# Mutating a minibinder against a ricin B lectin domain protein

The binder covers a largely hydrophobic, helical stretch of its target, along with neighbouring strands and loops that add polar and charged groups. The target is a ricin B lectin domain-containing protein from the plant order Lamiales, and the sequence may be just one domain of it.

Target: MYCKADSTYSLSISHGKVILVRSNPSDPLQHWIKDDKYSHTVRDKDGLPSFALINKATGQALKHSIGPNHPVQLVEYNPNTLDQSILWAEKELGDGYRAVRMVNNIRLNFDALHGERHHGGVHDGTTVVLGEWKNGENQHWRIDFHCKIYILLLLLPEAVRFAGFSDNVRIISSPVPIIP

Starting binder: MSEAEFLAQAAREVRAFLERARARHDEFARQNGDLRAQQRLKNRLGLDIIREAERLVEDYERQ

Co-folded model of the target and the binder:
Amino acid sequence: MYCKADSTYSLSISHGKVILVRSNPSDPLQHWIKDDKYSHTVRDKDGLPSFALINKATGQALKHSIGPNHPVQLVEYNPNTLDQSILWAEKELGDGYRAVRMVNNIRLNFDALHGERHHGGVHDGTTVVLGEWKNGENQHWRIDFHCKIYILLLLLPEAVRFAGFSDNVRIISSPVPIIP
Amino acid sequence: MSEAEFLAQAAREVRAFLERARARHDEFARQNGDLRAQQRLKNRLGLDIIREAERLVEDYERQ
Repeated sequence: MYCKADSTYSLSISHGKVILVRSNPSDPLQHWIKDDKYSHTVRDKDGLPSFALINKATGQALKHSIGPNHPVQLVEYNPNTLDQSILWAEKELGDGYRAVRMVNNIRLNFDALHGERHHGGVHDGTTVVLGEWKNGENQHWRIDFHCKIYILLLLLPEAVRFAGFSDNVRIISSPVPIIP
Repeated sequence: MSEAEFLAQAAREVRAFLERARARHDEFARQNGDLRAQQRLKNRLGLDIIREAERLVEDYERQ
């Protein structure tokens, strides 16, 4: 999962914080599970379906920040409890990227803090916050990596249900770094 | 190996991981009545199954 500002940095967890790190497709800390279990029950104000984002390595869900320009938080994922504070919505932006926003406040979007080009762009350790919409490349996110693993999981729905995910779970990976 | 042969073999391997994960969860649940702790173990074991299935797909794609 990465923003348009620089695909060589991907969403990860370090010391309990949600940050961008150098993209490594083999690092499970950079892998996220998109779970739409509550999408029929919880939608944003524009009717877009909700989803949770769970770290494949830690099992922690991304939680809403305490307010604008505060970091996205982490909590234990409990699939048996409806918790709106871990639910997000996405909107296609027409450039192949998406805005990722609080399901209950679509004004607050995933934002790679100070990741605008005039601030030097994104870096290793860039904090991911919730920000008001500025249409910056640091707010345009890619969250739908297609993985053949999804096809295999469809063949064994009992394994998906054992883990507590919906039958329509998707795996989000980081890109392969372009080596100059 | 064909894609059909791969999927059949991968399905058998994932079932084997699932059977071991169920056994481990059931043993923990017999000794620990904390439902939140049981759910945390289930999530961790489920994530392990997903990682093993991903490795199978990656290995197939490299041949």

The 63-residue binder meets this surface with two helices. Each step mutates the working design, the best so far, and is compared with it. All structures and binding outcomes here are predicted, not measured.

## R22→K + L47→Q + V57→F

What do three mutations spread over both helices do? The variant is expected to be a much weaker binder. In the starting design, R22 lies against target F162, L47 against target F165, and V57 against target K148 and I149. The variant cannot be placed reliably, so its contacts are unknown. Making position 47 polar or crowding position 57 could each be costly.

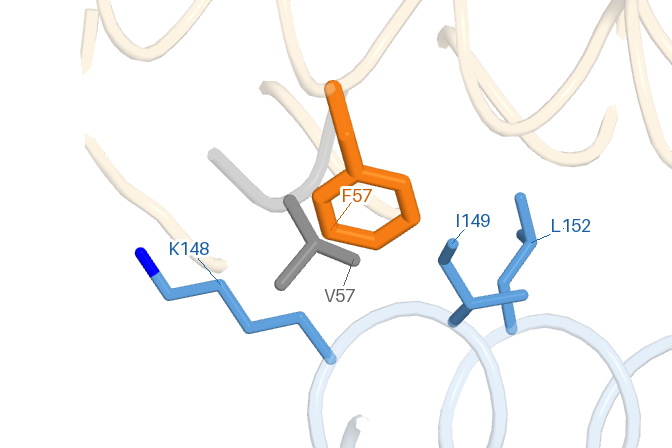
V57→F near target K148, I149 and L152, with the old side chain gray, the new one orange and target residues blue. In every panel, a dashed line is a polar contact in that particular model; the discussion ignores those that don't recur across predictions.

## K42→I + A53→Y

How does helix 2 respond to an isoleucine and a tyrosine? A much weaker binder is expected. Binder K42 rests on target F162, while A53 only grazes target L152. The variant's position is uncertain, but tyrosine may need more room than alanine leaves, and branched isoleucine may lack lysine's reach.

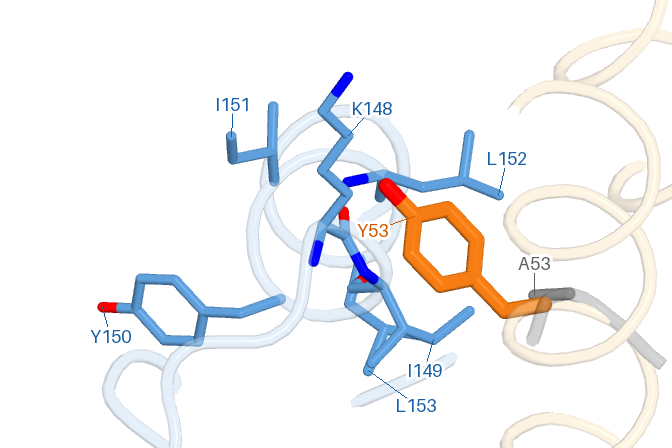
A53→Y beside target K148 through L153, with the variant laid onto the earlier design's pose.

## A11→I + L47→A + E61→D

What if one side chain grows while two shrink? This variant is expected to be a weaker binder. Beforehand, A11 touches target L156, L47 touches target F165, and E61 forms a salt bridge with target K148. Aspartate keeps the charge on a shorter arm, and alanine gives up hydrophobic surface. With no dependable model of the complex, the cause stays open.

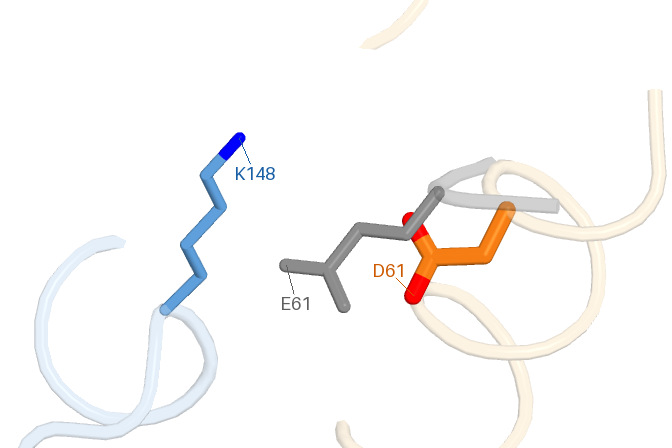
E61→D near target K148, with the variant laid onto the earlier design's pose.

## V14→S + K42→V

How do serine in helix 1 and valine in helix 2 fare? The pair is expected to make a much weaker binder, with no clear placement on the target. Binder V14 originally meets target L156, a greasy partner poorly suited to serine's hydroxyl. Valine may also be too short to replace K42 against target F162.

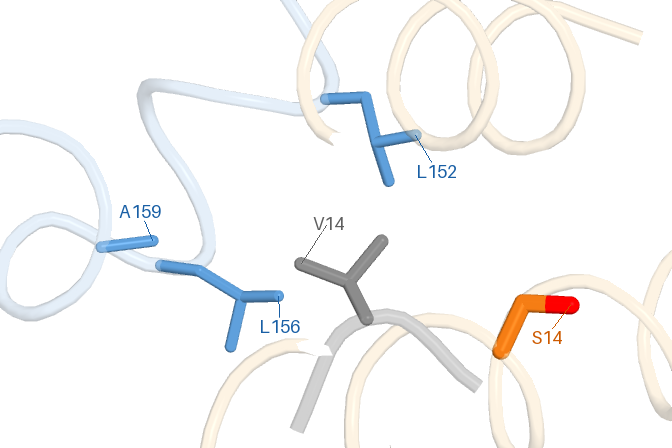
V14→S near target L152, L156 and A159, with the variant laid onto the earlier design's pose.

## L7→F + L18→S + Y60→W

What comes of two larger side chains and a serine? The result is expected to be a much stronger binder, and it becomes the working design. Where L7 touches only target L152, F7 spans K148, I151 and L152. Binder W60 lies against target K148, whereas Y60 has no steady contact. Binder S18 keeps target A159 but gives up leucine's contacts with E158 and F162.

Binder A21 also leaves target F162, and E61 loses its salt bridge to target K148. The rings plausibly compensate by covering hydrophobic surface, including the lysine's carbon chain, though no mutation can be credited alone.

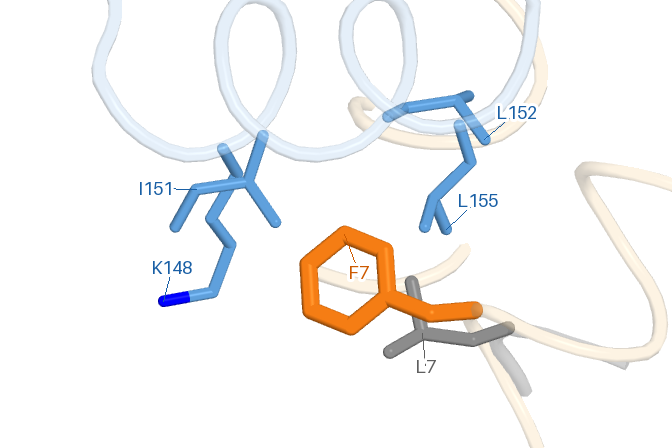
L7→F beside target K148, I151, L152 and L155.

## E3→D + L47→Q

What follows from a shorter acid and a polar replacement for leucine? The expectation is a much weaker binder. In the working design, E3 forms a salt bridge with target K148, and L47 now lies against target K56. D3 only brushes K148, and Q47 only skims target K56, T58 and G59. Binder I50 also loses target I171, and R51 loses its hydrogen bonds to the target backbone at K56 and A57. Both helices appear to loosen.

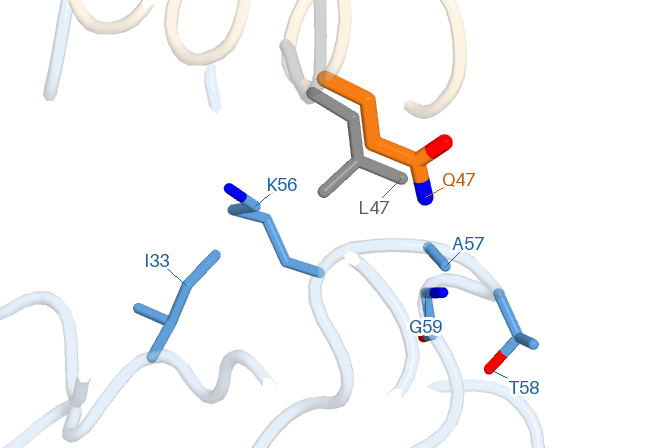
L47→Q near target I33, K56, A57, T58 and G59.

## G46→W + R51→Y + E54→W

What happens with three new aromatic residues in helix 2? They are expected to give a much weaker binder, whose placement is unresolved. Binder G46 just reaches target A163, R51 hydrogen-bonds to the target backbone, and E54 touches target I149 and pairs with target K56. The rings remove both charged groups and may overfill the space.

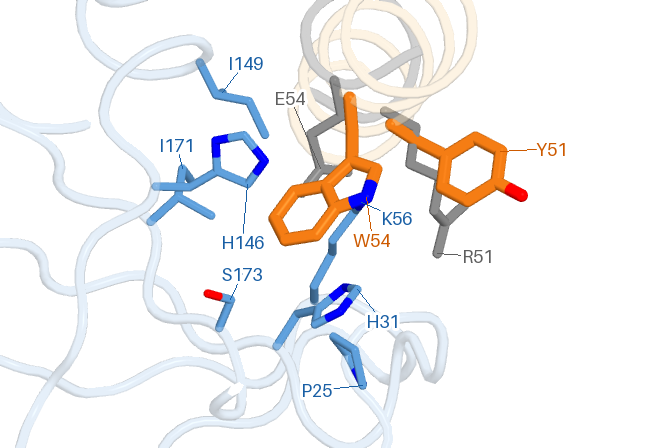
E54→W and R51→Y amid target residues including H31, K56, H146, I149 and I171.

## L47→A

What does this mutation do by itself? Alone, it is expected to make a much weaker binder. Binder L47 rests against target K56, and with alanine the complex cannot be modelled reliably. This suggests that leucine's hydrophobic bulk helps seat helix 2, consistent with the earlier alanine and glutamine variants.

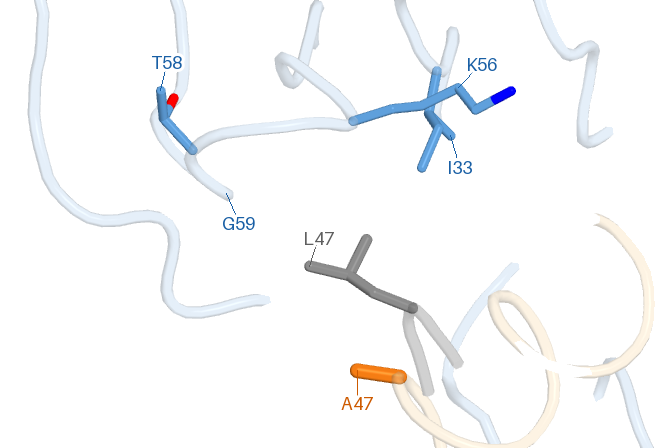
L47→A near target I33, K56, T58 and G59.

## F7→L + S18→A + R22→K

How do three modest mutations in helix 1 play out? The variant is expected to be a much weaker binder. Binder A18 still touches target A159, K22 still touches target F162, and Q39 gains target N78. However, L7 makes only glancing contact with target K148, I151 and L152, which F7 covers. Losing the ring is the likeliest explanation, though it is not isolated.

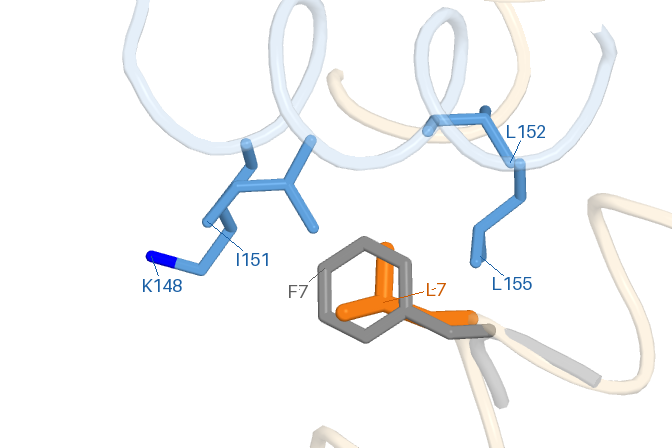
F7→L beside target K148, I151, L152 and L155.

## K42→W + L47→F

What about aromatic rings at these two helix 2 positions? A weaker binder is expected. Binder W42 keeps target F162, adds a hydrogen bond to its backbone and reaches target N80. Binder F47 trades target K56 for I33, I54, G59 and F165. Meanwhile, binder H25 loses target F162 and binder I50 loses target I171. The rings may gain their contacts by displacing useful neighbours.

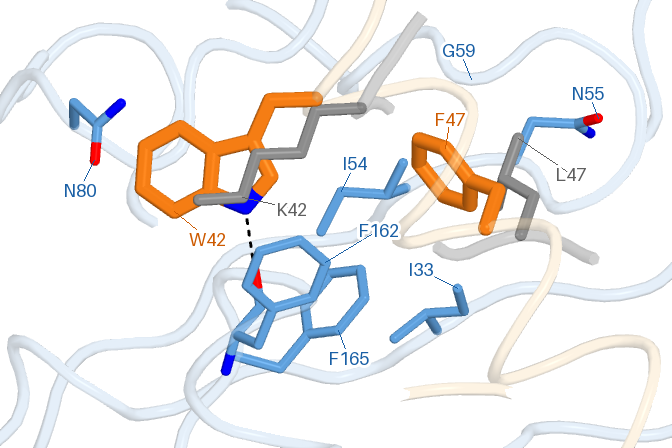
L47→F and K42→W amid target residues including I33, I54, G59, N80, F162 and F165.

## E54→Q

What is the effect of swapping an acid for its amide? This variant is expected to be a stronger binder and becomes the working design. Like glutamate, binder Q54 lies against target K56 and I149, but a hydrogen bond to K56 replaces the salt bridge. A polar side chain of this length seems sufficient, even without a charge.

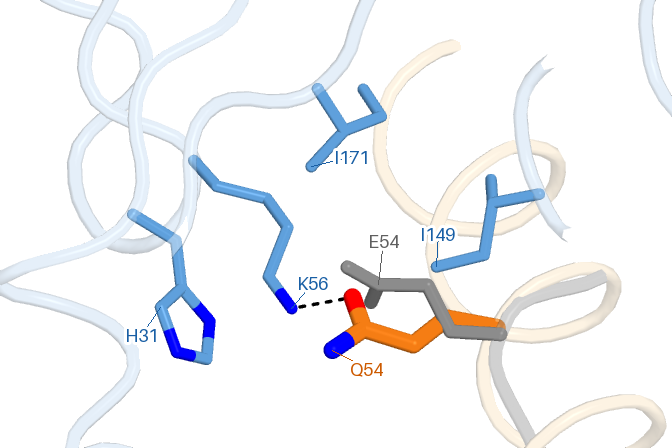
E54→Q near target H31, K56, I149 and I171.

## Q54→E + D59→E

What if glutamate returns at 54 and also appears at 59? The pair is expected to make a stronger binder, and both mutations are carried forward. Binder E54 regains its salt bridge with target K56, and Q39 gains contact with target P79. Neither D59 nor E59 of the binder touches the target steadily, so the contacts do not readily explain the gain. Since glutamine has just beaten glutamate at 54, E59 may be helping indirectly, perhaps because glutamate favors helices more than aspartate does.

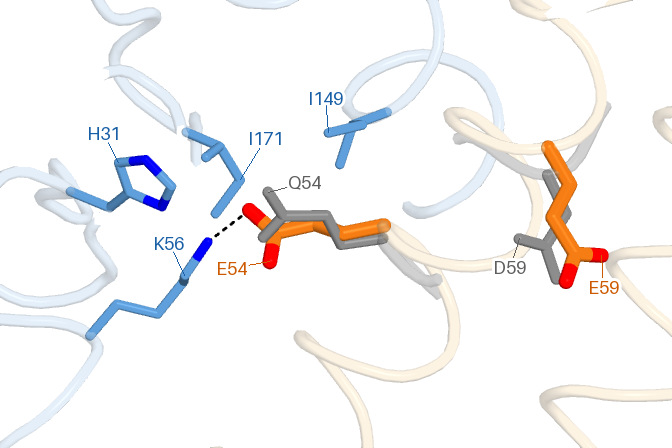
Q54→E and D59→E, with target H31, K56, I149 and I171.

## A11→I + H25→Y + V57→W

How does the design take three larger side chains? It is expected to be a much weaker binder. Position 11 keeps its contact, now with target L155, and position 25 stays against target F162. Binder W57 retains target K148 and I149 and adds a hydrogen bond to target H146. Yet binder W60 and E61 both lose K148, and R15 loses its hydrogen bond to the backbone of L155. The added bulk may push these neighbours away.

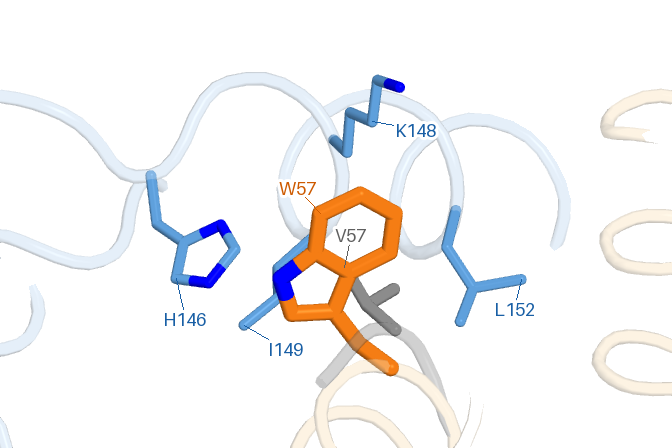
V57→W beside target H146, K148, I149 and L152.

## A10→L

What does leucine do in place of this helix 1 alanine? The outcome is expected to be a much weaker binder. Both side chains touch target L152, but binder E3 loses its salt bridge with target K148. Alanine probably allows a close approach that leucine prevents.

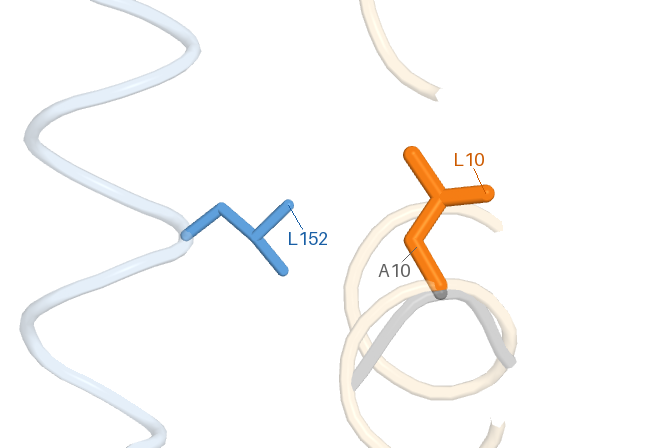
A10→L beside target L152.

## R22→K

Does it matter which basic residue sits here? The variant is expected to be about as strong a binder, and the working design keeps R22. Either side chain can lay its carbon chain against target F162. The earlier setbacks that included R22→K therefore probably come from its companion mutations.

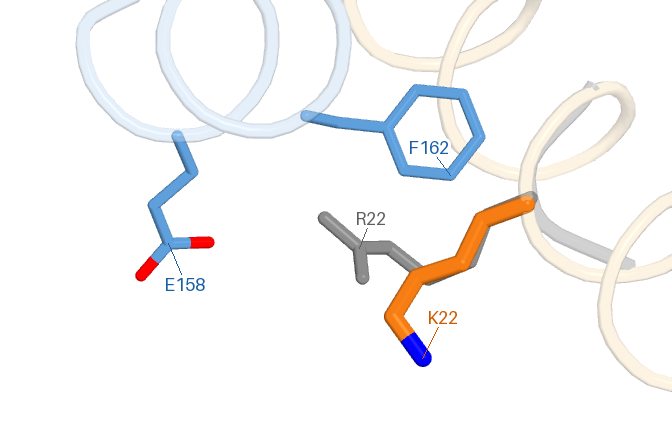
R22→K near target E158 and F162.

## F7→H + R22→W + R40→E

What do two new rings and a charge reversal bring? They are expected to yield a much weaker binder, with no trustworthy placement. Binder F7 covers target K148, I151 and L152, a patch less suited to polar histidine. Tryptophan may crowd target F162, which R22 touches, and E40 may be repelled by target E76, which R40 touches. These effects cannot be separated.

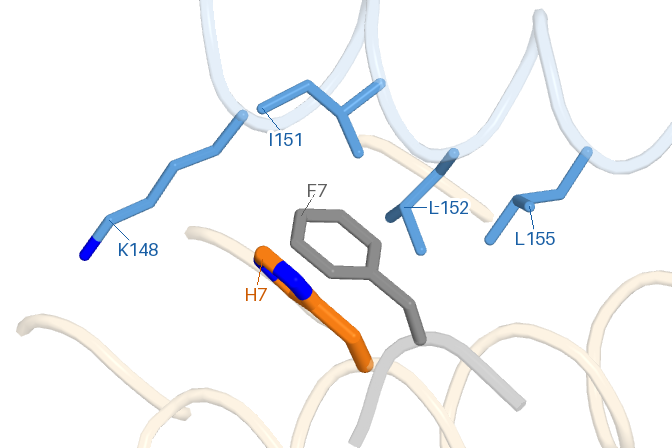
F7→H beside target K148, I151, L152 and L155.

## A11→I

How does isoleucine at 11 fare on its own? It is expected to make a much weaker binder. Like alanine, it touches target L155, but binder R15 loses its hydrogen bond to that residue's backbone. Farther away, binder Q39 loses target P79 and L47 loses target K56. The branched side chain may shift the whole binder, which fits both earlier variants containing it.

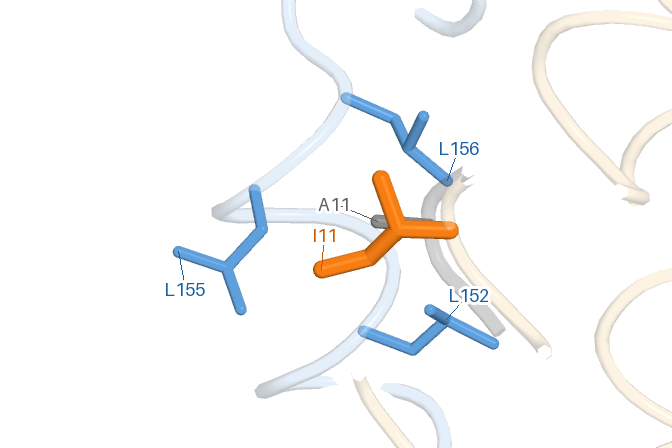
A11→I near target L152, L155 and L156.

## The resulting design

The best design overall differs from the start by L7→F + L18→S + D59→E + Y60→W. It is expected to be a much stronger binder, and its interface is predicted with confidence.

Final binder: MSEAEFFAQAAREVRAFSERARARHDEFARQNGDLRAQQRLKNRLGLDIIREAERLVEEWERQ

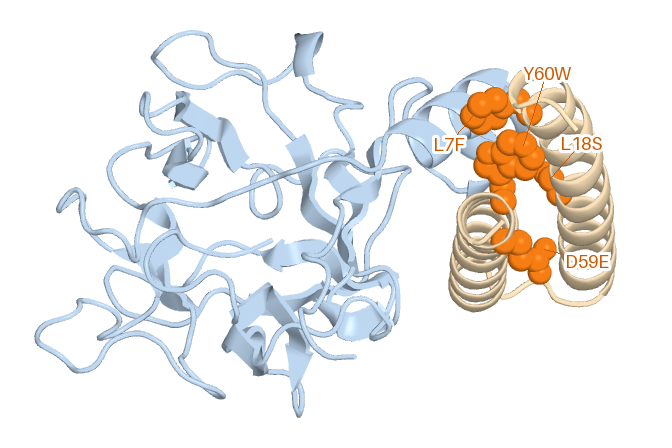
The whole final complex, with the target pale blue, the binder pale orange and side chains that differ from the start as orange spheres.

## What this target wants from a binder

The predictions favor close hydrophobic coverage of the target from K148 to F162. Binder F7 and W60, introduced together with S18, place rings against target K148, with E3 supplying a salt bridge. Small alanines at binder 10 and 11 suit target L152 and L155, while binder V14 and R15 cover target L156. Target F162 is surrounded by binder R22, H25, K42 and I49, and lysine serves about equally well at 22.

Along helix 2, the predictions favor leucine at 47 and glutamate or glutamine at 54, both beside target K56. Binder I50 covers target L153 and I171, while Q39 and N43 hydrogen-bond to target N80 and the backbone of Y77. Glutamate appears preferable at binder 59, despite having no steady contact.

The clearest things to avoid are leucine at 10, isoleucine at 11 and alanine at 47, each predicted to weaken binding greatly on its own. Replacing F7, K42 or V57 also fares poorly, though only tested in combinations. Extra bulk is a poor bet wherever it costs neighbouring residues their contacts.